An arginine on a loop is the most distinctive residue of this site on the manganese transport regulator from Conexibacter, a surface that also includes helical alanines, a proline and a histidine.

The target: MTEQTSPSRAEARYLETIAALGGDRHTVAAAAVARALELSAPTVHEMLRRLARDGYIERAAQRGWQLTATGRHEAASMRRRRSVVERFLRTQTTIPNEEIADEADHLLAAISPKLEQHLRLASWTGERPCDTSPVGDRVRPAPARSRTRAAKRSA

The starting 67-residue minibinder: DYEEFRRSMIAYARELRARGAAPDELYDLGFTILDIIEDEWPEHRDEYRGLFRRAFRRNGLPVPRDL

Here is the predicted structure of the unmutated complex.
């Protein structure tokens, strides 16, 4: 019997990222995840191990990670929610485009499936042009580097 | 910065060993470090492959085949 019905906020962010890097179709290196999230290697190592323990990812080869069926389901669910939330922010606020992803992160853990559905069905006008790239916008051009040991929030 | 990365990884590896990390966690960390080295500092690739090979042998752990 599993007591976990959905991933934590931190877990969901990682699953979306792994899916955006193609982890639903092929293996993804931990280094790529660290670069995409701008997090330290220890932080990413700890979380990937937790995701594996929770059944969302698995080793597909010695040097890479791949989403499980459960992980793909959860990543797709979070991608749909993010899309709805980002559309809401683009159309109903003046938040600069480059800040929308971070603001959406704050809302993803708080929004119920019911509210998500209502937002999805809402008819919005004045939508700014959005990035039509696949979910998981890459915003980290910086090289990997040591990060502080700041505690990550756990859900 | 390579020297900062190197110091951080050594410190973290020691912390994991002190916690009694299982061999599979140590393998995962080793490959994570190697992936980063190959990506950011490829001139250190062979050095790190050798370091991990020796570290695993010294601790009585199987050396992974592609290391």
């Amino acid at each position: 019997m599993t007591e976990q019905t959905s991933p934590s906020r931190a877990e969901a962010r990682y699953l979306e990222t792994i899916a955006a890097l193609g982890g639903d179709r092929h293996t993804v290196a931990a280094a790529a995840v660290a670069r995409a999230l701008e997090l330290s290697a220890p932080t990413v190592h700890e979380m990937l191990r937790r995701l594996a323990r929770d059944g969302y990812i698995e080793r597909a080869a010695q040097r890479g990670w791949q989403l499980t069926a459960t992980g793909r389901h959860e990543a797709a669910s979070m991608r749909r929610r993010r899309s709805v939330v980002e559309r809401f922010l683009r159309t109903q606020t003046t938040i600069p485009n480059e800040e929308i992803a971070d603001e959406a992160d704050h809302l993803l853990a708080a929004i119920s499936p019911k509210l998500e559905q209502h937002l999805r069905l809402a008819s919005w006008t004045g939508e700014r042009p959005c990035d039509t790239s696949p979910v998981g916008d890459r915003v980290r051009p910086a090289p990997a580097r040591s990060r502080t040991r700041a505690a990550k929030r756990s859900a | 910065d390579y020297e900062e990365f190197r110091r951080s990884m050594i410190a973290y590896a020691r912390e994991l060993r002190a916690r009694g990390a299982a061999p599979d966690e140590l393998y995962d960390l080793g490959f994570t470090i190697l992936d980063i080295i190959e990506d950011e500092w490829p001139e250190h690739r062979d050095e790190y492959r050798g370091l991990f090979r020796r570290a695993f042998r010294r601790n009585g752990l199987p050396v992974p085949r592609d290391l």

All structures and binding effects here came from prediction, and none from a laboratory test. Mutations always refer to the binder, and each mutant was built on the current lead.

With M9->Y + D35->Y, the binder was predicted to bind far worse. Its M9, in helix 1, had rested on target A41 and P42, and its D35, in helix 2, had paired with target R63. The mutant could not be placed reliably, so neither bulky tyrosine could be singled out.

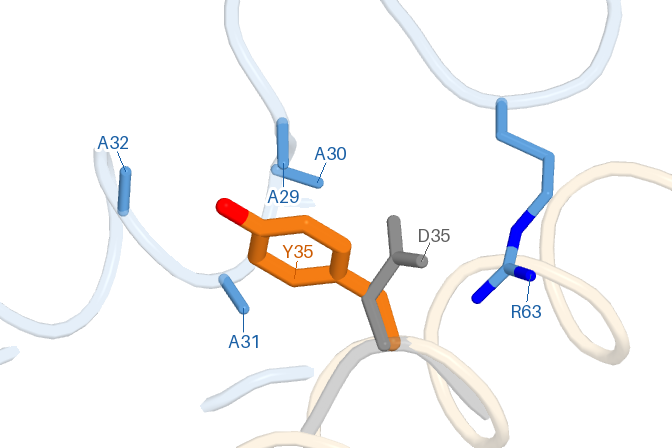
D35->Y laid onto the earlier pose near target A29–A32 and R63, with the old side chain gray, the new orange and the target blue. Here and below, any dashes link polar atoms that lie close in one sampled model; the discussion ignores those that don't recur across predictions.

The binder bearing F31->E + L34->E stuck better in the model and became the current lead. Its F31 had lain against target Q62 and R63, while L34 only grazed R63. Now E31 formed a salt bridge with target R59 and a backbone hydrogen bond to R63, and E34 bridged to R63. Acids plausibly suited this basic patch.

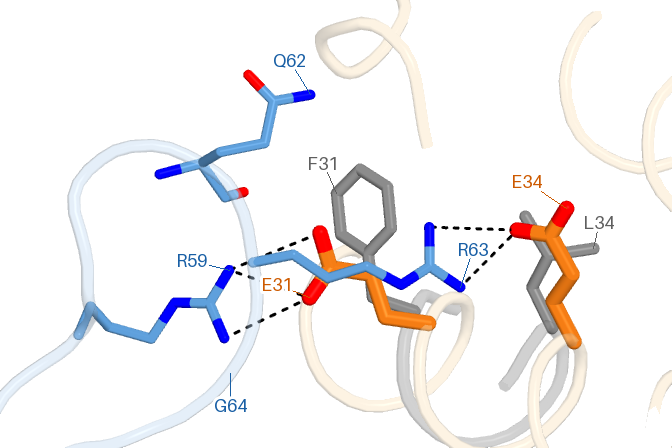
F31->E + L34->E beside target R59 and Q62–G64.

For Y12->F + R65->Y, the computed verdict was essentially no change, and the lead stayed. Binder F12 kept the ring contacts with target P42, H45 and E46 without the hydrogen bond to E46, suggesting that the hydroxyl was dispensable. Binder Y65, on a loop, merely brushed target R63.

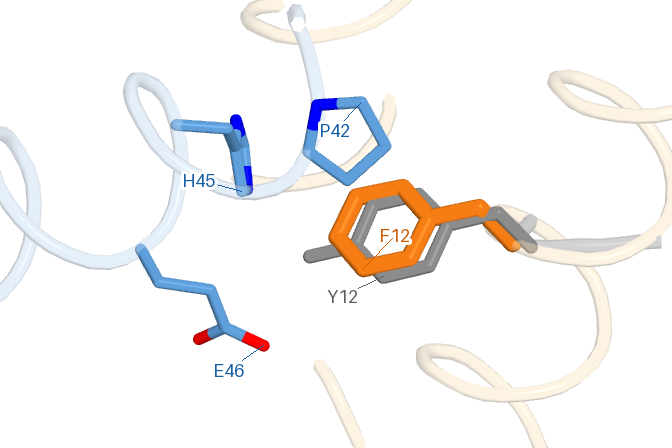
Y12->F beside target P42, H45 and E46.

With E34->D + I36->F + D39->Y, the binder was expected to bind better, and all three were carried forward. Binder D34 kept the bridge to target R63. Where I36 had touched only target A31, F36 covered A30, A31, A34 and A41, while binder Y39 traded a bridge to target R35 for packing on A29, A31 and A32. Small alanine side chains probably left room for broad rings. The pose also shifted, bringing binder F5 and S8 onto target A41 and P42, so no single mutation could take the credit.

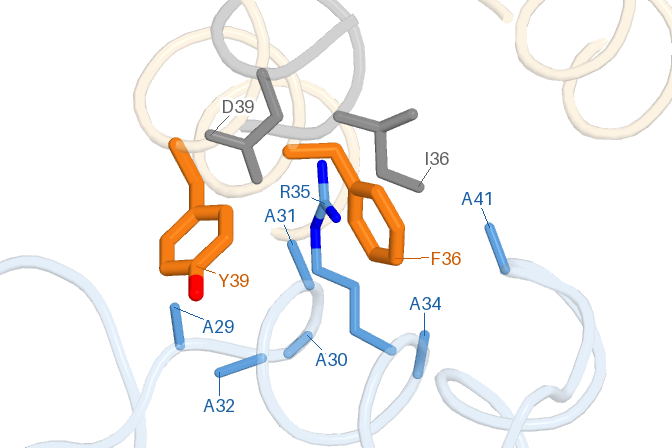
I36->F + D39->Y beside target A29–A32, A34, R35 and A41.

The mutant bearing Y39->D + E40->F held on worse than the current lead in the prediction. Binder D39 reached only target A31, and F40 replaced a salt bridge to target R35 with packing on A31 and R35. Either the uncovered alanines or the lost charge pair could have been responsible.

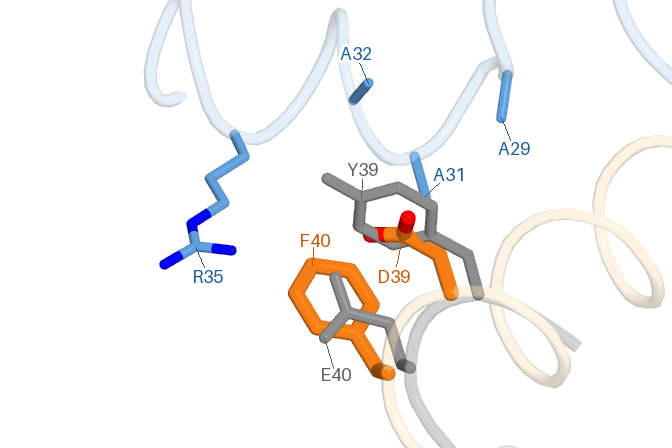
Y39->D + E40->F beside target A29, A31, A32 and R35.

When Y12->M + F36->H was introduced, the predicted verdict was severe impairment. The binder gave up its ring on target P42 and H45 and made its ring on the alanines smaller and more polar. No dependable pose emerged to show which mattered more.

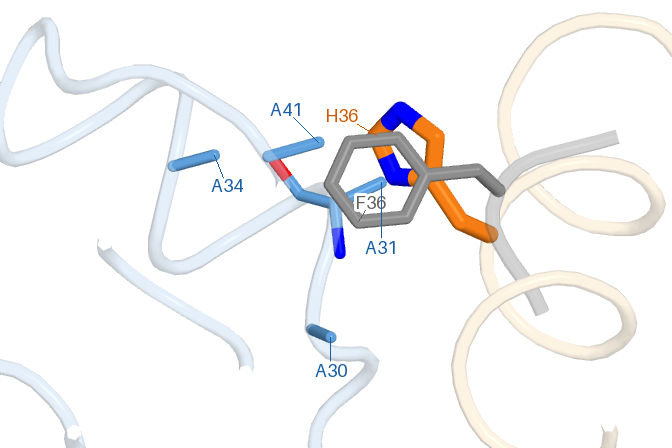
F36->H laid onto the earlier pose near target A30, A31, A34 and A41.

With E31->L + D34->V + F36->H, modelled binding was far worse. Binder L31 and V34 could not maintain the salt bridges to target R59 and R63, and H36 kept target A31 and A41 but lost A30 and A34. Weakening both patches together probably explained the size of the drop.

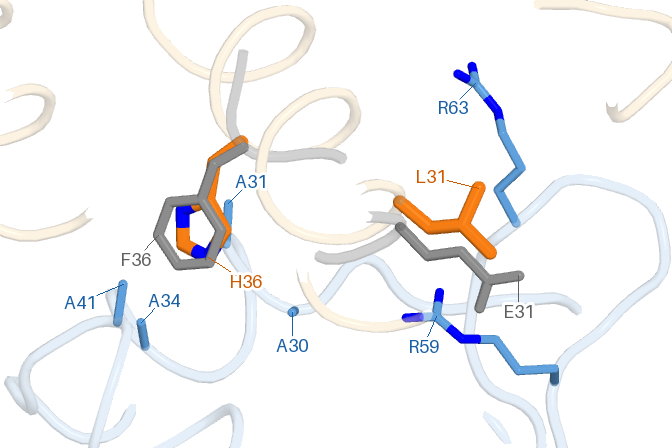
E31->L + F36->H beside target A30, A31, A34, A41, R59 and R63.

The binder bearing Y12->S + D34->P was predicted to stick far worse than the lead. Its short S12 left target H45 and scarcely reached P42. Its P34 touched target R63 without a salt bridge, and a proline may also have strained helix 2.

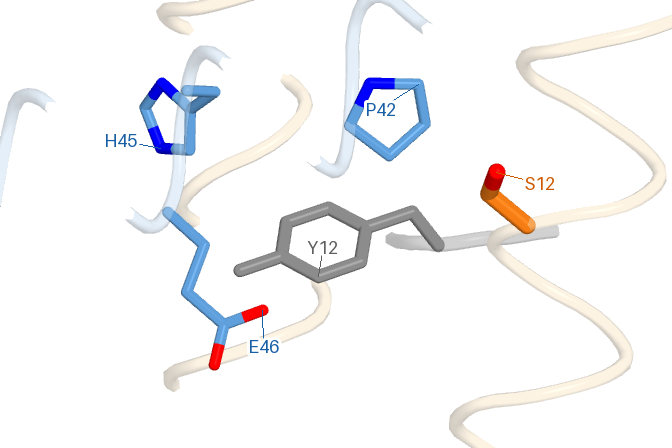
Y12->S beside target P42, H45 and E46.

For Y12->R + E38->R, the computed verdict was impairment. Binder R12 gained a salt bridge with target E46 but lost the packing on H45. Binder R38 put a positive charge beside target R63, where glutamate had rested. The new pair apparently could not offset those costs.

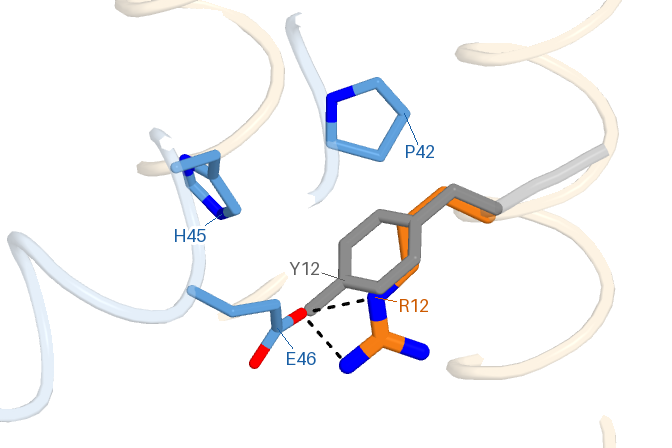
Y12->R beside target P42, H45 and E46.

With D35->N + Y39->F, the binder was expected to bind worse. Its D35 had bridged to target R59 and leaned on R63, whereas neutral N35 touched A29 and hydrogen bonded to the backbone of target A30 and A31. Binder F39 kept target A31 and A32 but lost A29. The missing charge, the missing hydroxyl or both may have mattered.

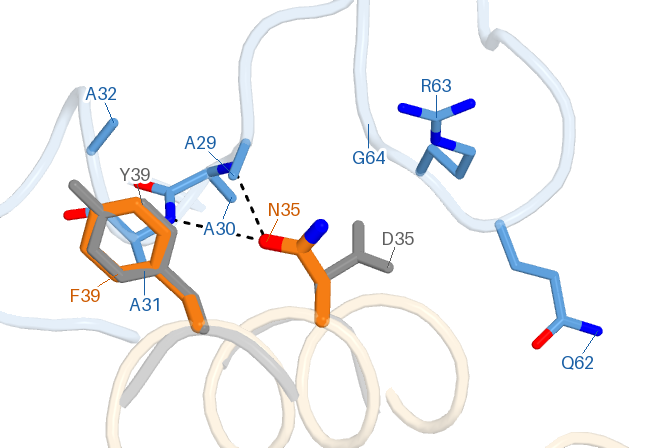
D35->N + Y39->F beside target A29–A32 and Q62–G64.

The mutant bearing E31->Y + E40->F stuck better in the model and became the current lead. Binder Y31 exchanged the salt bridge to target R59 for packing on R59, R63 and W65, plus hydrogen bonds to the backbone of A60 and G64. Binder F40 left target R35 for A31. Aromatic rings pack well against arginine, and E40->F had already appeared in a losing mutant, so Y31 seemed the likelier contributor, though it was not isolated.

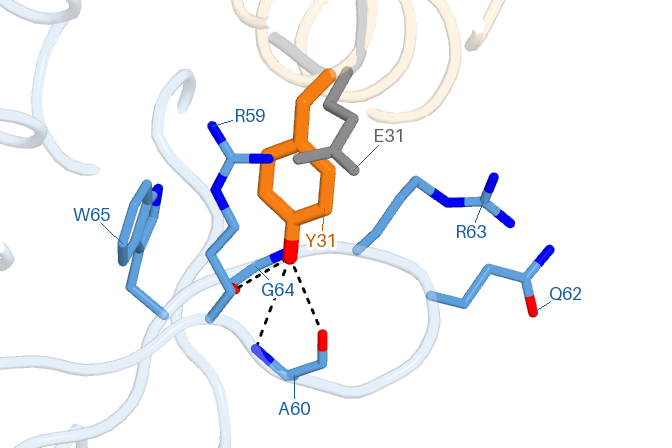
E31->Y beside target R59, A60 and Q62–W65.

When D28->A + L29->M was introduced, the predicted verdict was little change, and neither was kept. Binder A28 still touched target R49 but lost the bridges to R49 and R59, while M29 sat on target H45 as leucine had. Those bridges therefore looked expendable.

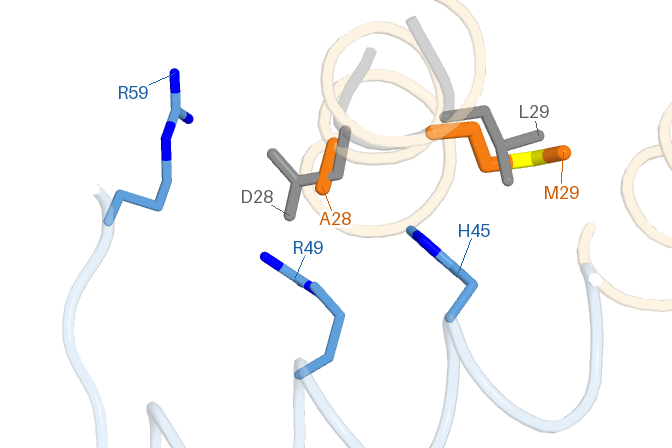
D28->A + L29->M beside target H45, R49 and R59.

With E38->Y + Y39->D, computed binding was far worse. Binder E38 had paired with target R63, but Y38 found no lasting partner. Binder D39 bridged to target R35 at the expense of packing on A29, A31 and A32, and helix 1 lost contacts too. Again, aspartate seemed a poor substitute for that ring.

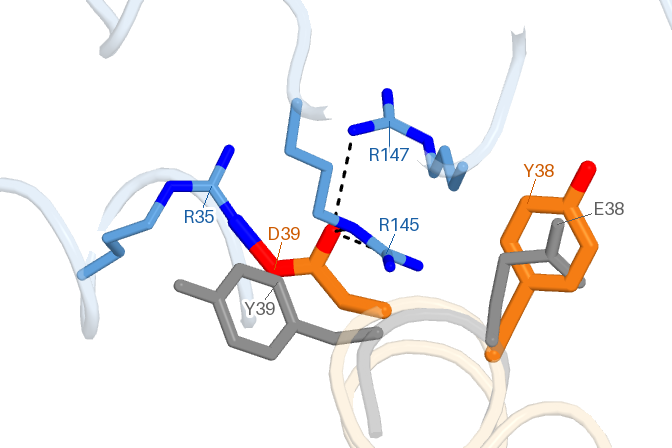
E38->Y + Y39->D with target R35, R145 and R147, the old binder laid onto the new pose.

The binder bearing Y31->F + F36->L was predicted to stick worse than the lead. In a shifted pose, its F31 held only target R63, and its L36 only target A31. Leucine probably covered the alanines less well than phenylalanine had.

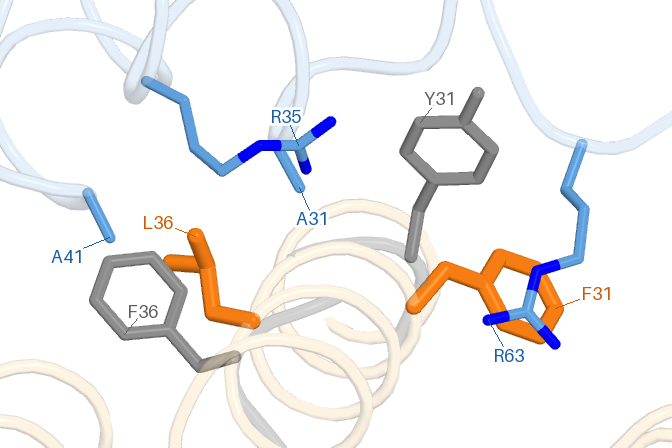
Y31->F + F36->L with target A31, R35, A41 and R63, the old binder laid onto the new pose.

For F5->L + Y31->F + F40->Y, the modelled verdict was roughly no change, so the lead stayed. Binder L5 only skimmed target A41, and Y40 remained on target A31. Binder F31 lost the tyrosine's hydrogen bonds but lay against target R59, R63, G64 and W65. The ring apparently sufficed, pointing to F36->L as the previous mutant's main problem.

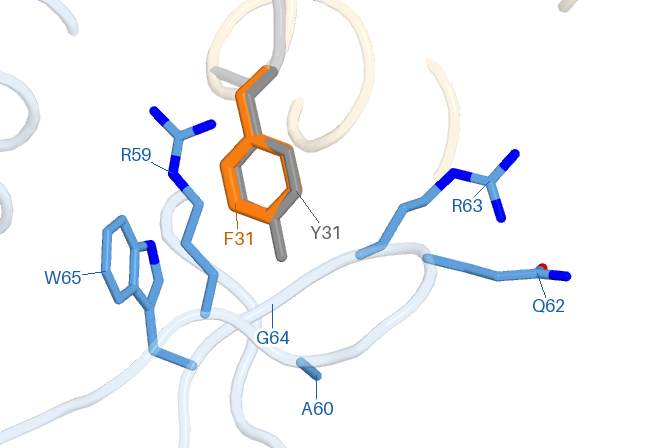
Y31->F beside target R59, A60 and Q62–W65.

With D28->E + D35->A, the binder was expected to bind worse. Its E28 kept the bridge to target R49 but not R59. In this lead, binder D35 had hydrogen bonded to the backbone of target A30 and A31, while A35 hardly reached A31. Since position 28 had tolerated alanine, losing D35 was the likelier cause.

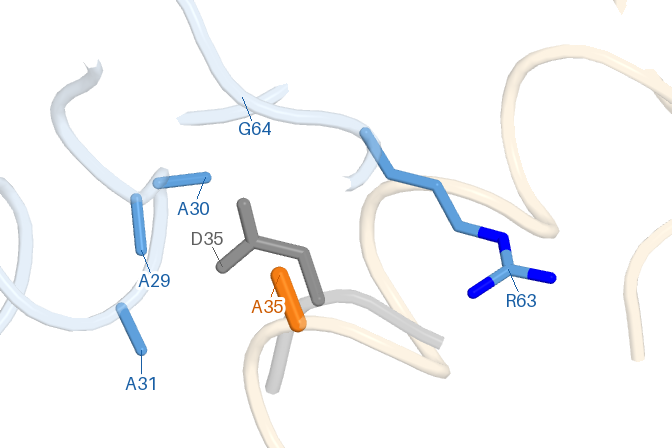
D35->A beside target A29–A31, R63 and G64.

The best design overall carried F31->Y + L34->D + I36->F + D39->Y + E40->F and was predicted to bind far better than the start, with a confidently modelled interface.

Its sequence: DYEEFRRSMIAYARELRARGAAPDELYDLGYTIDDFIEYFWPEHRDEYRGLFRRAFRRNGLPVPRDL

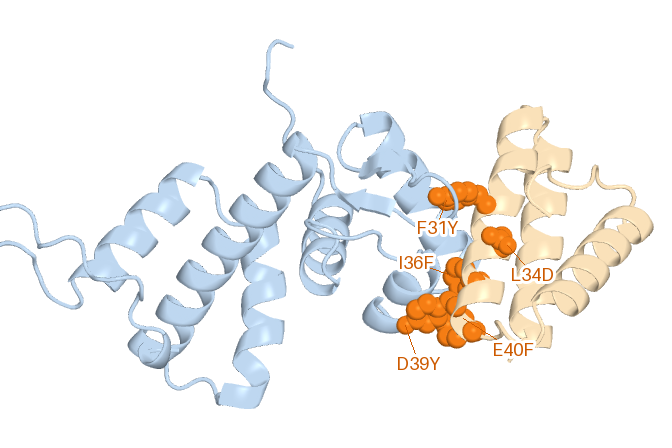
The final complex, with the target pale blue, the binder pale orange and side chains that differ from the start as orange spheres.

Against this target, the predictions favored aromatic rings along binder helix 2: F36 and Y39 over the target's alanines, and tyrosine or phenylalanine at 31 against target R59, R63 and W65. They also favored a ring at binder position 12 on target P42 and H45, acids at binder 34 and 38 beside target R63, and binder D35 facing the backbone of target A30 and A31. Binder positions 5, 28, 29 and 40 looked more forgiving. Mutations always came in groups, so the things to avoid were inferred: histidine or leucine at binder 36, aspartate at 39, nonaromatic residues at 12, replacing D35, proline within helix 2, and positive charge next to target R63.